# A nanobody against a PPOX class F420-dependent oxidoreductase

The target was a TIGR03668 family PPOX class F420-dependent oxidoreductase from Gammaproteobacteria.

Target sequence: MPAASTPPAWALESAVARLATTDGERPHVVPVVFCELDGALVIPVDGKRKSGARLKRLRNIERNAAVAVLIDRYSEDWSELRWTRIDGRAEIVASDDATRAALEAKYAQYEHVEIGTTAIRITIECVTSWSAKGYG

Starting nanobody, numbered sequentially along the chain: QVQLVESGGGLVQAEGSLRLSCLVSGDVGRIYFMGWYRQAPGKQREFVARITSEGKLNYADSVRGRFTISKDNSKKTLYLQMGSLQPEDTAVYYCRLRTYSSYWGQGTQVTVSS

A model of the two together, with the target as the first chain:
């Protein structure tokens, strides 16, 4: 069996992805920032809402680690459309120095904004890509 | 042991130019970015400019168009070319190397007189 594919560079360079989680009954999808670190995806989160309630995506991951991450590039020229879906397993971890460094490198906004203390780390199981122009 | 040593600061008249250098020594590991920060008296240290390992550049709005960050990997040196200097640019300028940790230089004083 071939090894799991690496996401294409254009996808990893994208600023926003969509994270899909589920409790087994309902899908939940939110936009996220993310980075790649040591072959995994890492998504910073605030560990709790202002109300103190745990985020739905965290509760979902605790019940069901299967997740998907979609990254797309829309163009008015539909011959340039493309997307990448990353299927994987998520775990909730405390942010560490490597995670913060990778996020700071990707998003200069972190010069002025604090990074969340919790992260979702996604082990990549499968990468599926599509493009209108030659499946590139 | 990783060390960063800044140089090139000094006193300059408004509209003048200076070039800061930051020499990196030691075993640094994976580098995410290097940058320049500054701290004026009584103020918090603020971001000035950065360059990632891939060469992506970011500047604070207050210096965009006047300052240029660059690096020379063979000399392990980060540079900041500062032009059109104004009195509000007066500060101690710090070099930063971001690996898994942050390393900071000792700072170099830049004073811009009117």

All structures and outcomes here were computed rather than measured, with each change judged from the predicted interface.

## CDR1 and its neighbouring loops

The first step changed the binder's Thr52 to Ile in CDR2 and Thr99 to Tyr in CDR3. The threonines had only grazed target Ala105 and Ala101, respectively. Predicted binding with this pair worsened sharply. The variant could not be placed reliably on the target; perhaps one of these sites lacked room for a larger side chain.

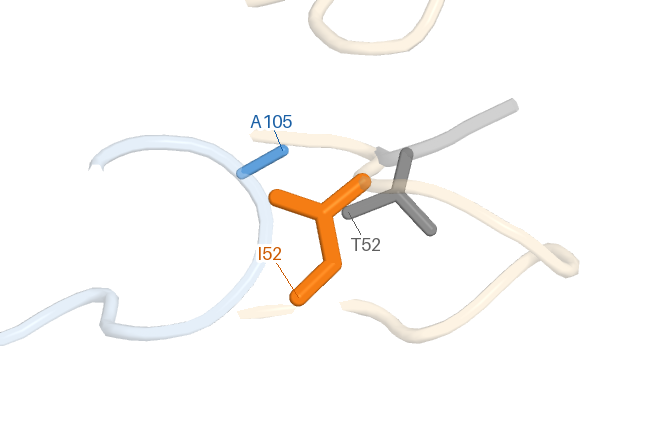
Thr52 to Ile by target Ala105, overlaid on the earlier pose, with the old side chain gray, the new one orange and the target blue. Throughout, dashed lines are the polar contacts of just the one model drawn; only those that persist from model to model count as bonds in the text.

Again from the starting design, the next step combined Tyr32 to Thr with Thr99 to Ile. In CDR1, Tyr32 had lain against target Ala101, Ala102 and Ala105, while Thr99 brushed Ala101. Judged against the running best, the variant's modelled hold was far looser. No dependable pose emerged. Alanines make a shallow, nonpolar helix face, which a broad ring probably covered better than threonine could.

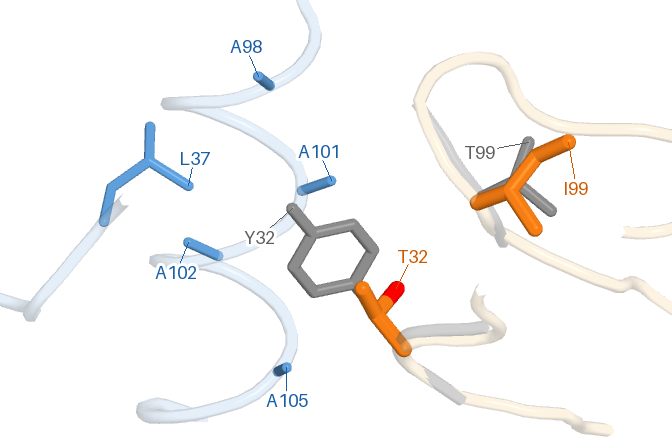
Tyr32 to Thr and Thr99 to Ile on the earlier pose, near target Ala101, Ala102 and Ala105.

Tyr32 to Glu came with Arg50 to Lys. While the tyrosine covered the alanines, Arg50 had hydrogen-bonded to the target backbone at Glu104 and Ala105, leaned on Ala108 and formed a salt bridge with Glu111. Given these replacements, the binder was expected to bind much worse. Its position was unresolved. Lysine keeps the charge but may not have reproduced arginine's hydrogen bonds, and glutamate plausibly suited the alanines poorly.

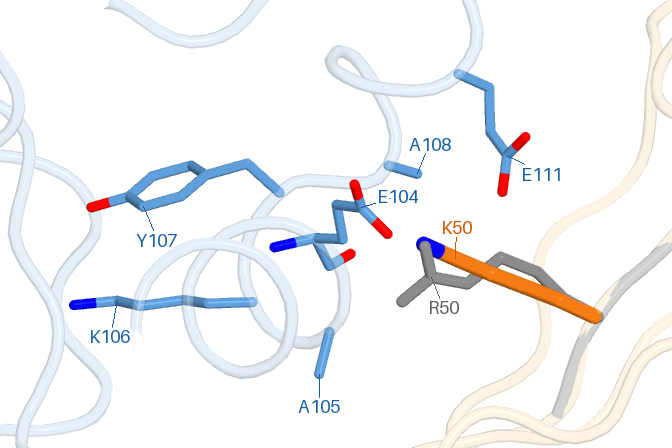
Arg50 to Lys on the earlier pose, with target Glu104, Ala105, Ala108 and Glu111.

Tyr32 to Arg and Tyr100 to Pro replaced both the ring on the alanine patch and a CDR3 ring resting on target Ala98. The target was predicted to find this a far looser partner. No convincing complex formed in the model. Charge over the alanines or a proline-constrained loop could have been responsible.

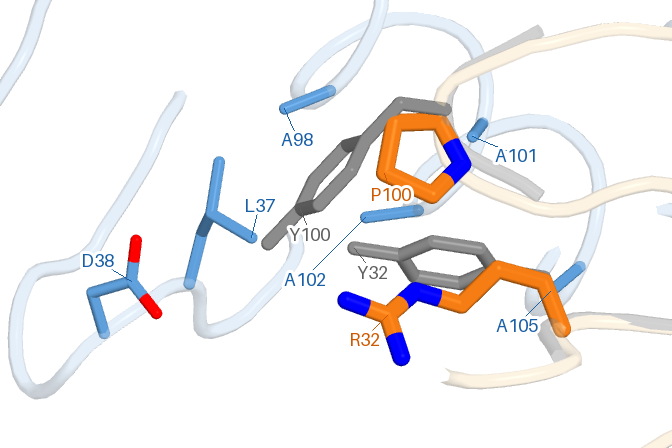
Tyr32 to Arg and Tyr100 to Pro on the earlier pose, near target Ala98, Ala101, Ala102 and Ala105.

Within CDR1, Arg30 to Glu accompanied Phe33 to Lys. Arg30 had skimmed target Leu37 and Asp38, and Phe33 had sat against Glu104 and Ala105. Computed binding fell steeply, leaving no trustworthy pose. Offering lysine to the target's Glu104 apparently did not make up for losing the ring, placing an acid near its Asp38, or both.

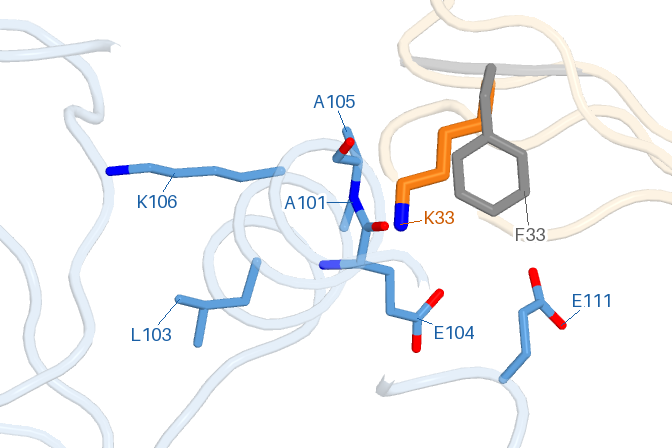
Phe33 to Lys on the earlier pose, beside target Glu104 and Ala105.

Tyr32 to Val put a small hydrophobic residue where the ring had met the alanines, and Lys56 to Thr shortened a CDR2 residue that just reached target Lys106. Against the running best, still the starting design, the predicted grip was much weaker. The binder's placement was uncertain. Hydrophobicity alone may have been insufficient at position 32, though Thr56 could have shared the blame.

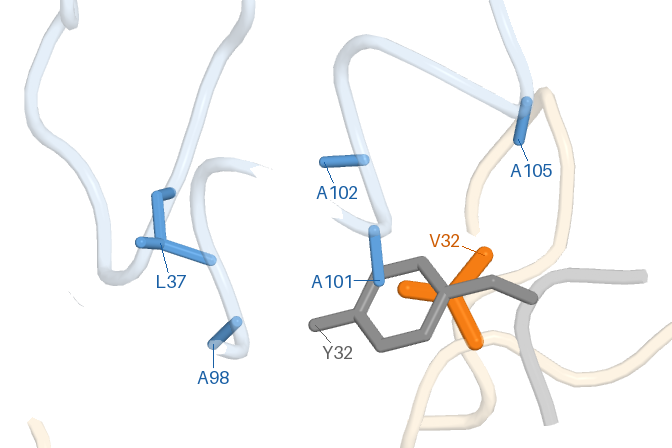
Tyr32 to Val, with target Leu37, Ala101, Ala102 and Ala105.

## CDR3 and the target helix

The next step changed Tyr100 to Ser and Ser102 to Asp. The binder's Tyr100 had rested on target Ala98, whereas its Ser102 had no persistent contact. With this pair, the binder was predicted to bind far better, and it became the running best. Ser100 still met Ala98, Asp102 found no steady partner, and binder Arg96 gained a salt bridge to target Glu111. Shedding the bulky ring may have let CDR3 settle more comfortably, but an indirect effect of Asp102 could not be excluded.

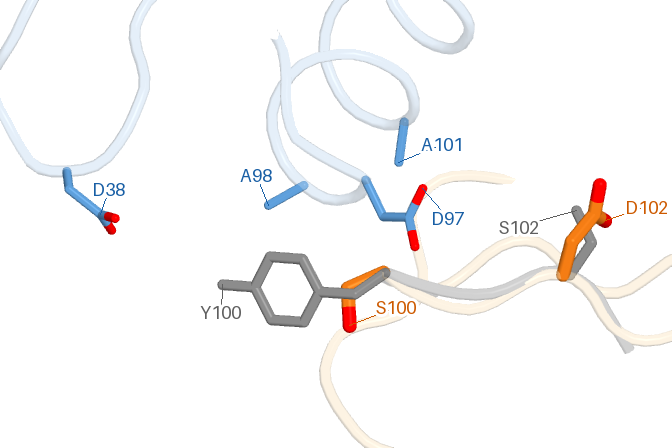
Tyr100 to Ser and Ser102 to Asp, with target Asp97, Ala98 and Ala101.

On that new background, Tyr32 to Arg was paired with Arg96 to Val. Tyr32 had covered the same alanines, and Arg96 had bridged target Glu104 and Glu111. The target was expected to find this a much looser partner. There was no reliable pose to inspect, but valine cannot form salt bridges, and arginine was probably a poor substitute for the ring.

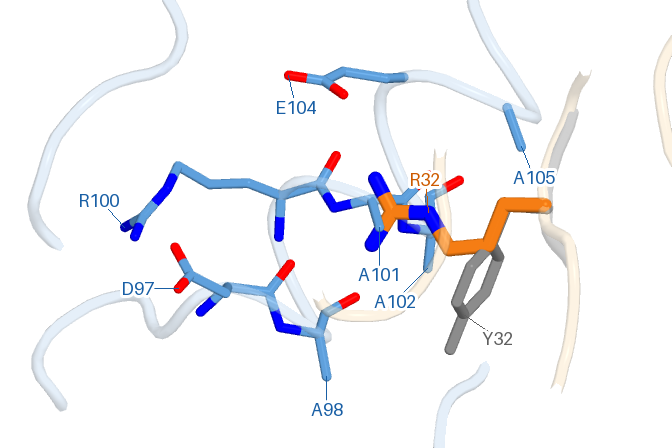
Tyr32 to Arg on the earlier pose, near target Ala101, Ala102 and Ala105.

Lys56 to Leu and Ser100 to Leu replaced a glancing contact with target Lys106 and a closer one with Ala98. Predicted binding worsened. The binder adopted a different pose, in which Leu56 grazed target Ala15 and Leu100 grazed Ala105. Neither leucine packed substantially, suggesting that the added hydrophobic surface had found no pocket to fill.

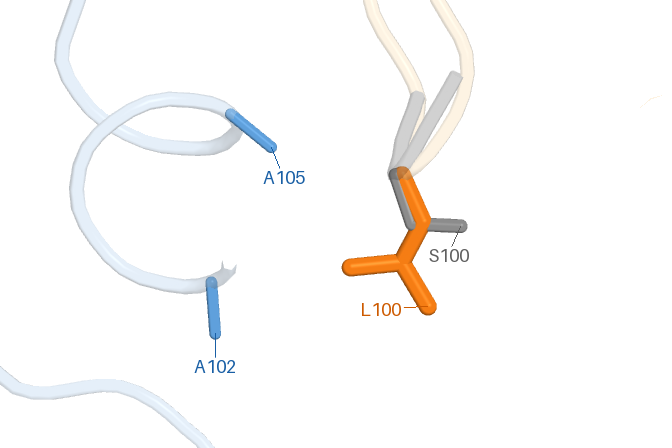
Ser100 to Leu near target Ala102 and Ala105, with the old binder laid onto the new pose.

## Around the target's Glu104 and Ala108

Phe33 to Gly and Arg50 to Lys altered two residues converging on target Glu104 and Ala105. The ring had lain against both, while the arginine bonded to their backbone and touched Ala105 and Ala108. Beside the running best, this variant's computed hold was far looser. It had no well-defined pose. Glycine offers no side chain for packing, which likely compounded any hydrogen bonding lost with lysine.

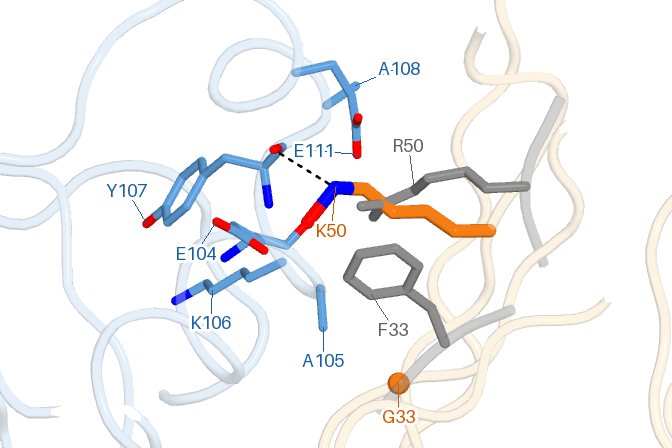
Arg50 to Lys and Phe33 to Gly, with target Glu104, Ala105 and Ala108.

Next came Lys56 to Trp and Arg98 to Thr. Lys56 had brushed target Lys106; Arg98 had contacted target Ala101 and paired with Glu104, despite lying near the target's positive Arg100. Given these replacements, the binder was predicted to bind far worse. No clear pose resulted. The salt bridge may have been worth more than any relief from repulsion, although the bulky tryptophan complicated that reading.

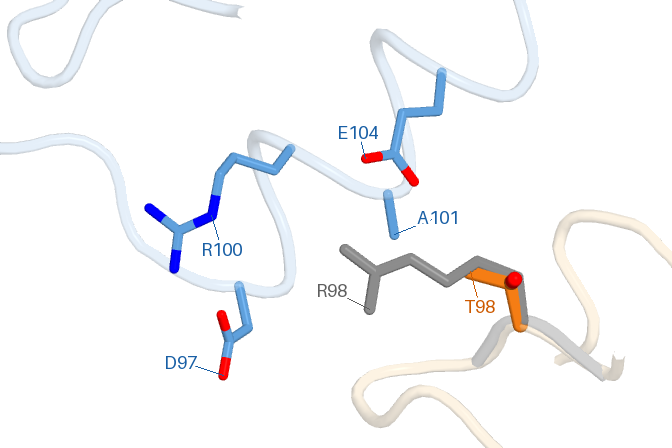
Arg98 to Thr on the earlier pose, with target Arg100, Ala101 and Glu104.

Asn58 to Trp enlarged a CDR2 residue lying against target Ala108, and Thr99 to Val removed a hydroxyl from the residue grazing Ala101. In the prediction, the target found this a far looser partner. Trp58 still lay against Ala108 and Val99 still grazed Ala101, so the contacts did not explain the loss.

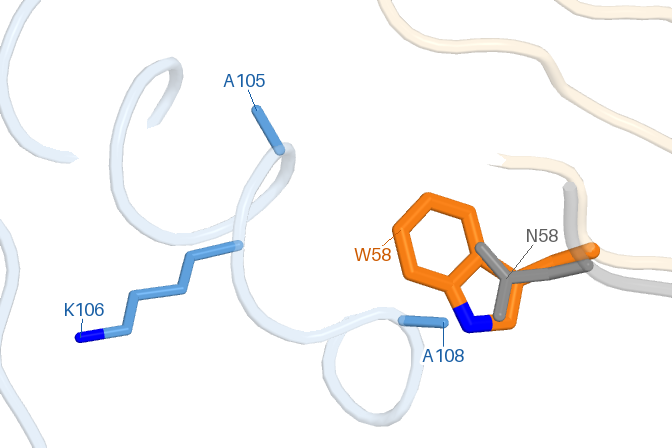
Asn58 to Trp, with target Ala105, Lys106 and Ala108.

Phe33 to Tyr added a hydroxyl to the ring on target Glu104 and Ala105, while Gly55 to Asn changed a CDR2 position without a lasting contact. Predicted binding improved, and both replacements were carried forward. Tyr33 kept the packing and added a hydrogen bond to Glu104; Asn55 made no steady contact. Meanwhile, binder Tyr32 lost its packing against Ala105, and Arg96 lost both salt bridges. The new hydrogen bond was a plausible source of the gain, though Tyr33 was never tested alone.

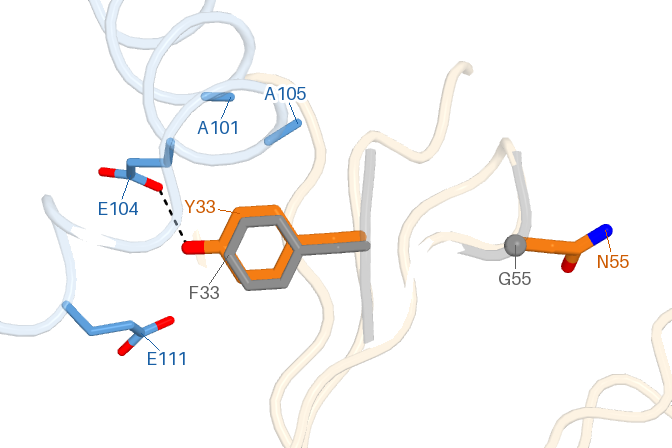
Phe33 to Tyr and Gly55 to Asn, with target Glu104, Ala105 and Glu111.

## The alanine patch under CDR1 and CDR3

Tyr32 to Phe was then combined with Arg96 to Leu. In the running best, Tyr32 now lay against target Leu37, Ala101 and Ala102, and Arg96 only skirted Glu104 and Glu111. The variant's modelled hold was much looser, with no credible pose. Since the ring survived, the tyrosine hydroxyl, the arginine near the target's glutamates, or both seemed to matter more than their contacts implied.

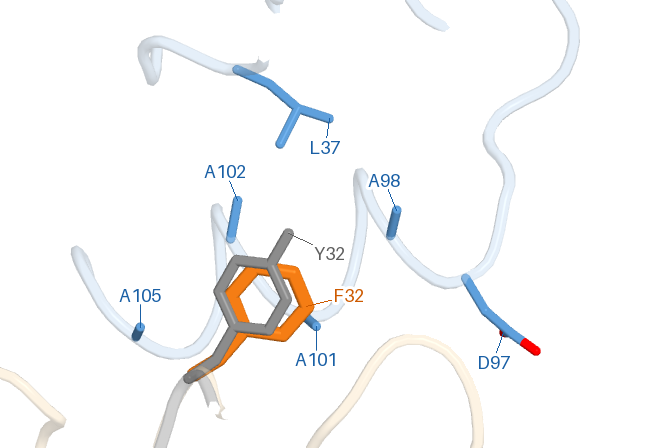
Tyr32 to Phe on the earlier pose, with target Leu37, Ala101 and Ala102.

Tyr32 to Ile removed the ring from that same patch, and Ser100 to Tyr restored the original residue over target Ala98. So altered, the binder was expected to bind far worse. It could not be positioned with confidence. This fitted a preference for a ring at 32 and a small residue at 100, without separating the two.

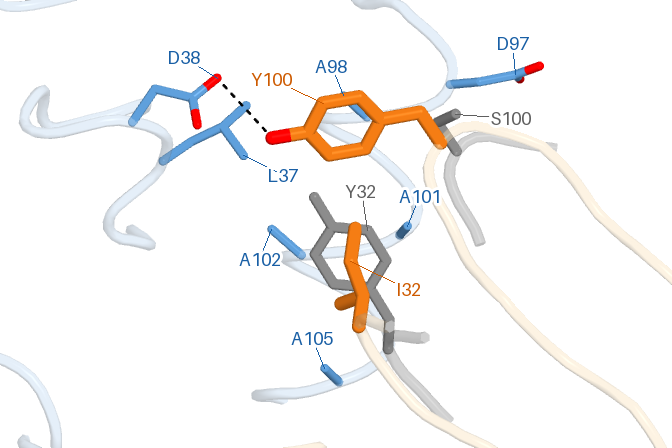
Tyr32 to Ile and Ser100 to Tyr, near target Leu37, Ala98, Ala101 and Ala102.

Tyr32 to Asn put an amide where the ring had met target Leu37 and the alanines, while Arg96 to Lys kept a positive charge near the glutamates. The target was predicted to find this a much weaker partner. The pose was indeterminate. Asparagine was probably too short and polar for the patch, so the step said little about whether lysine could serve at 96.

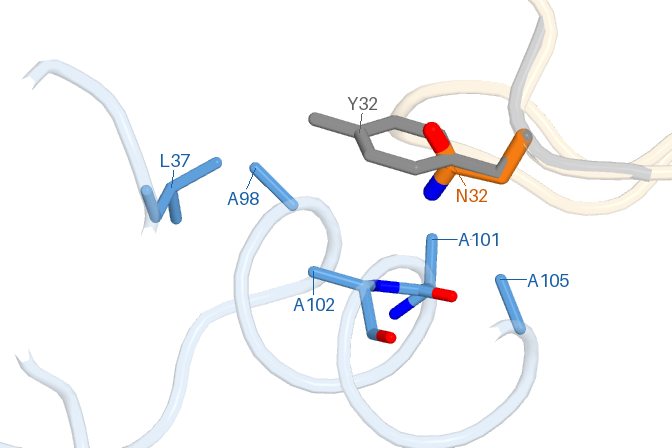
Tyr32 to Asn on the earlier pose, with target Leu37, Ala101 and Ala102.

Tyr32 to Val with Ser100 to Tyr again changed the residues on the target's nonpolar patch and its Ala98. Computed binding dropped markedly. Tyr100 rested on Ala98, but Val32 packed against only Ala101, giving up Leu37 and Ala102. That smaller footprint supported the idea that position 32 needed breadth, although Tyr100 may also have contributed.

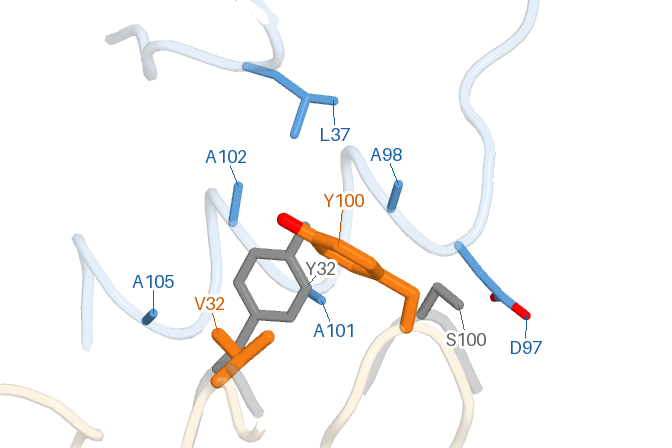
Tyr32 to Val and Ser100 to Tyr, with target Leu37, Ala98, Ala101 and Ala102.

Thr52 to Ile was paired with Arg98 to Tyr. Thr52 had by now settled against target Ala105, and Arg98 still met Ala101 and Glu104 near the target's Arg100. Judged against the running best, the predicted hold was far looser. No secure pose was found. Tyrosine cannot replace a salt bridge, and isoleucine may have crowded the helix.

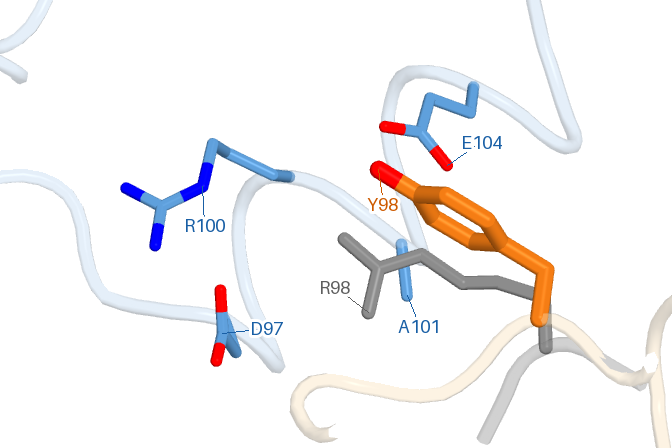
Arg98 to Tyr on the earlier pose, with target Arg100, Ala101 and Glu104.

## The whole interface

The best design carried Phe33 to Tyr, Gly55 to Asn, Tyr100 to Ser and Ser102 to Asp. It was predicted to bind far better than the start, through a confidently modelled interface.

Final sequence: QVQLVESGGGLVQAEGSLRLSCLVSGDVGRIYYMGWYRQAPGKQREFVARITSENKLNYADSVRGRFTISKDNSKKTLYLQMGSLQPEDTAVYYCRLRTSSDYWGQGTQVTVSS

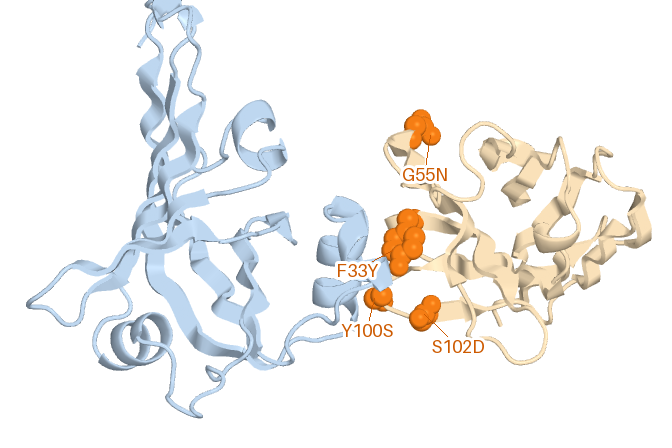
The final complex, with the target pale blue, the binder pale orange and side chains differing from the start as orange spheres.

The predictions favored a binder that covered the target's helical alanines while giving its glutamates polar partners. That meant a broad tyrosine at 32 over target Leu37, Ala101 and Ala102, and both a hydrogen-bonding ring at 33 and an arginine at 98 for Glu104. Binder Arg50 held the target backbone, while framework Tyr37 and Phe47, never varied, met Glu111, the tyrosine with a hydrogen bond. Compact polar residues, Thr52, Asn58 and Ser100, sat against target Ala105, Ala108 and Ala98, respectively.

The predictions disfavored variants that replaced the binder's Tyr32, removed the ring at 33, gave up arginine at 50, 96 or 98, or added bulk at 52, 58 or 100. Because replacements always came in pairs, each single-position preference remained an inference.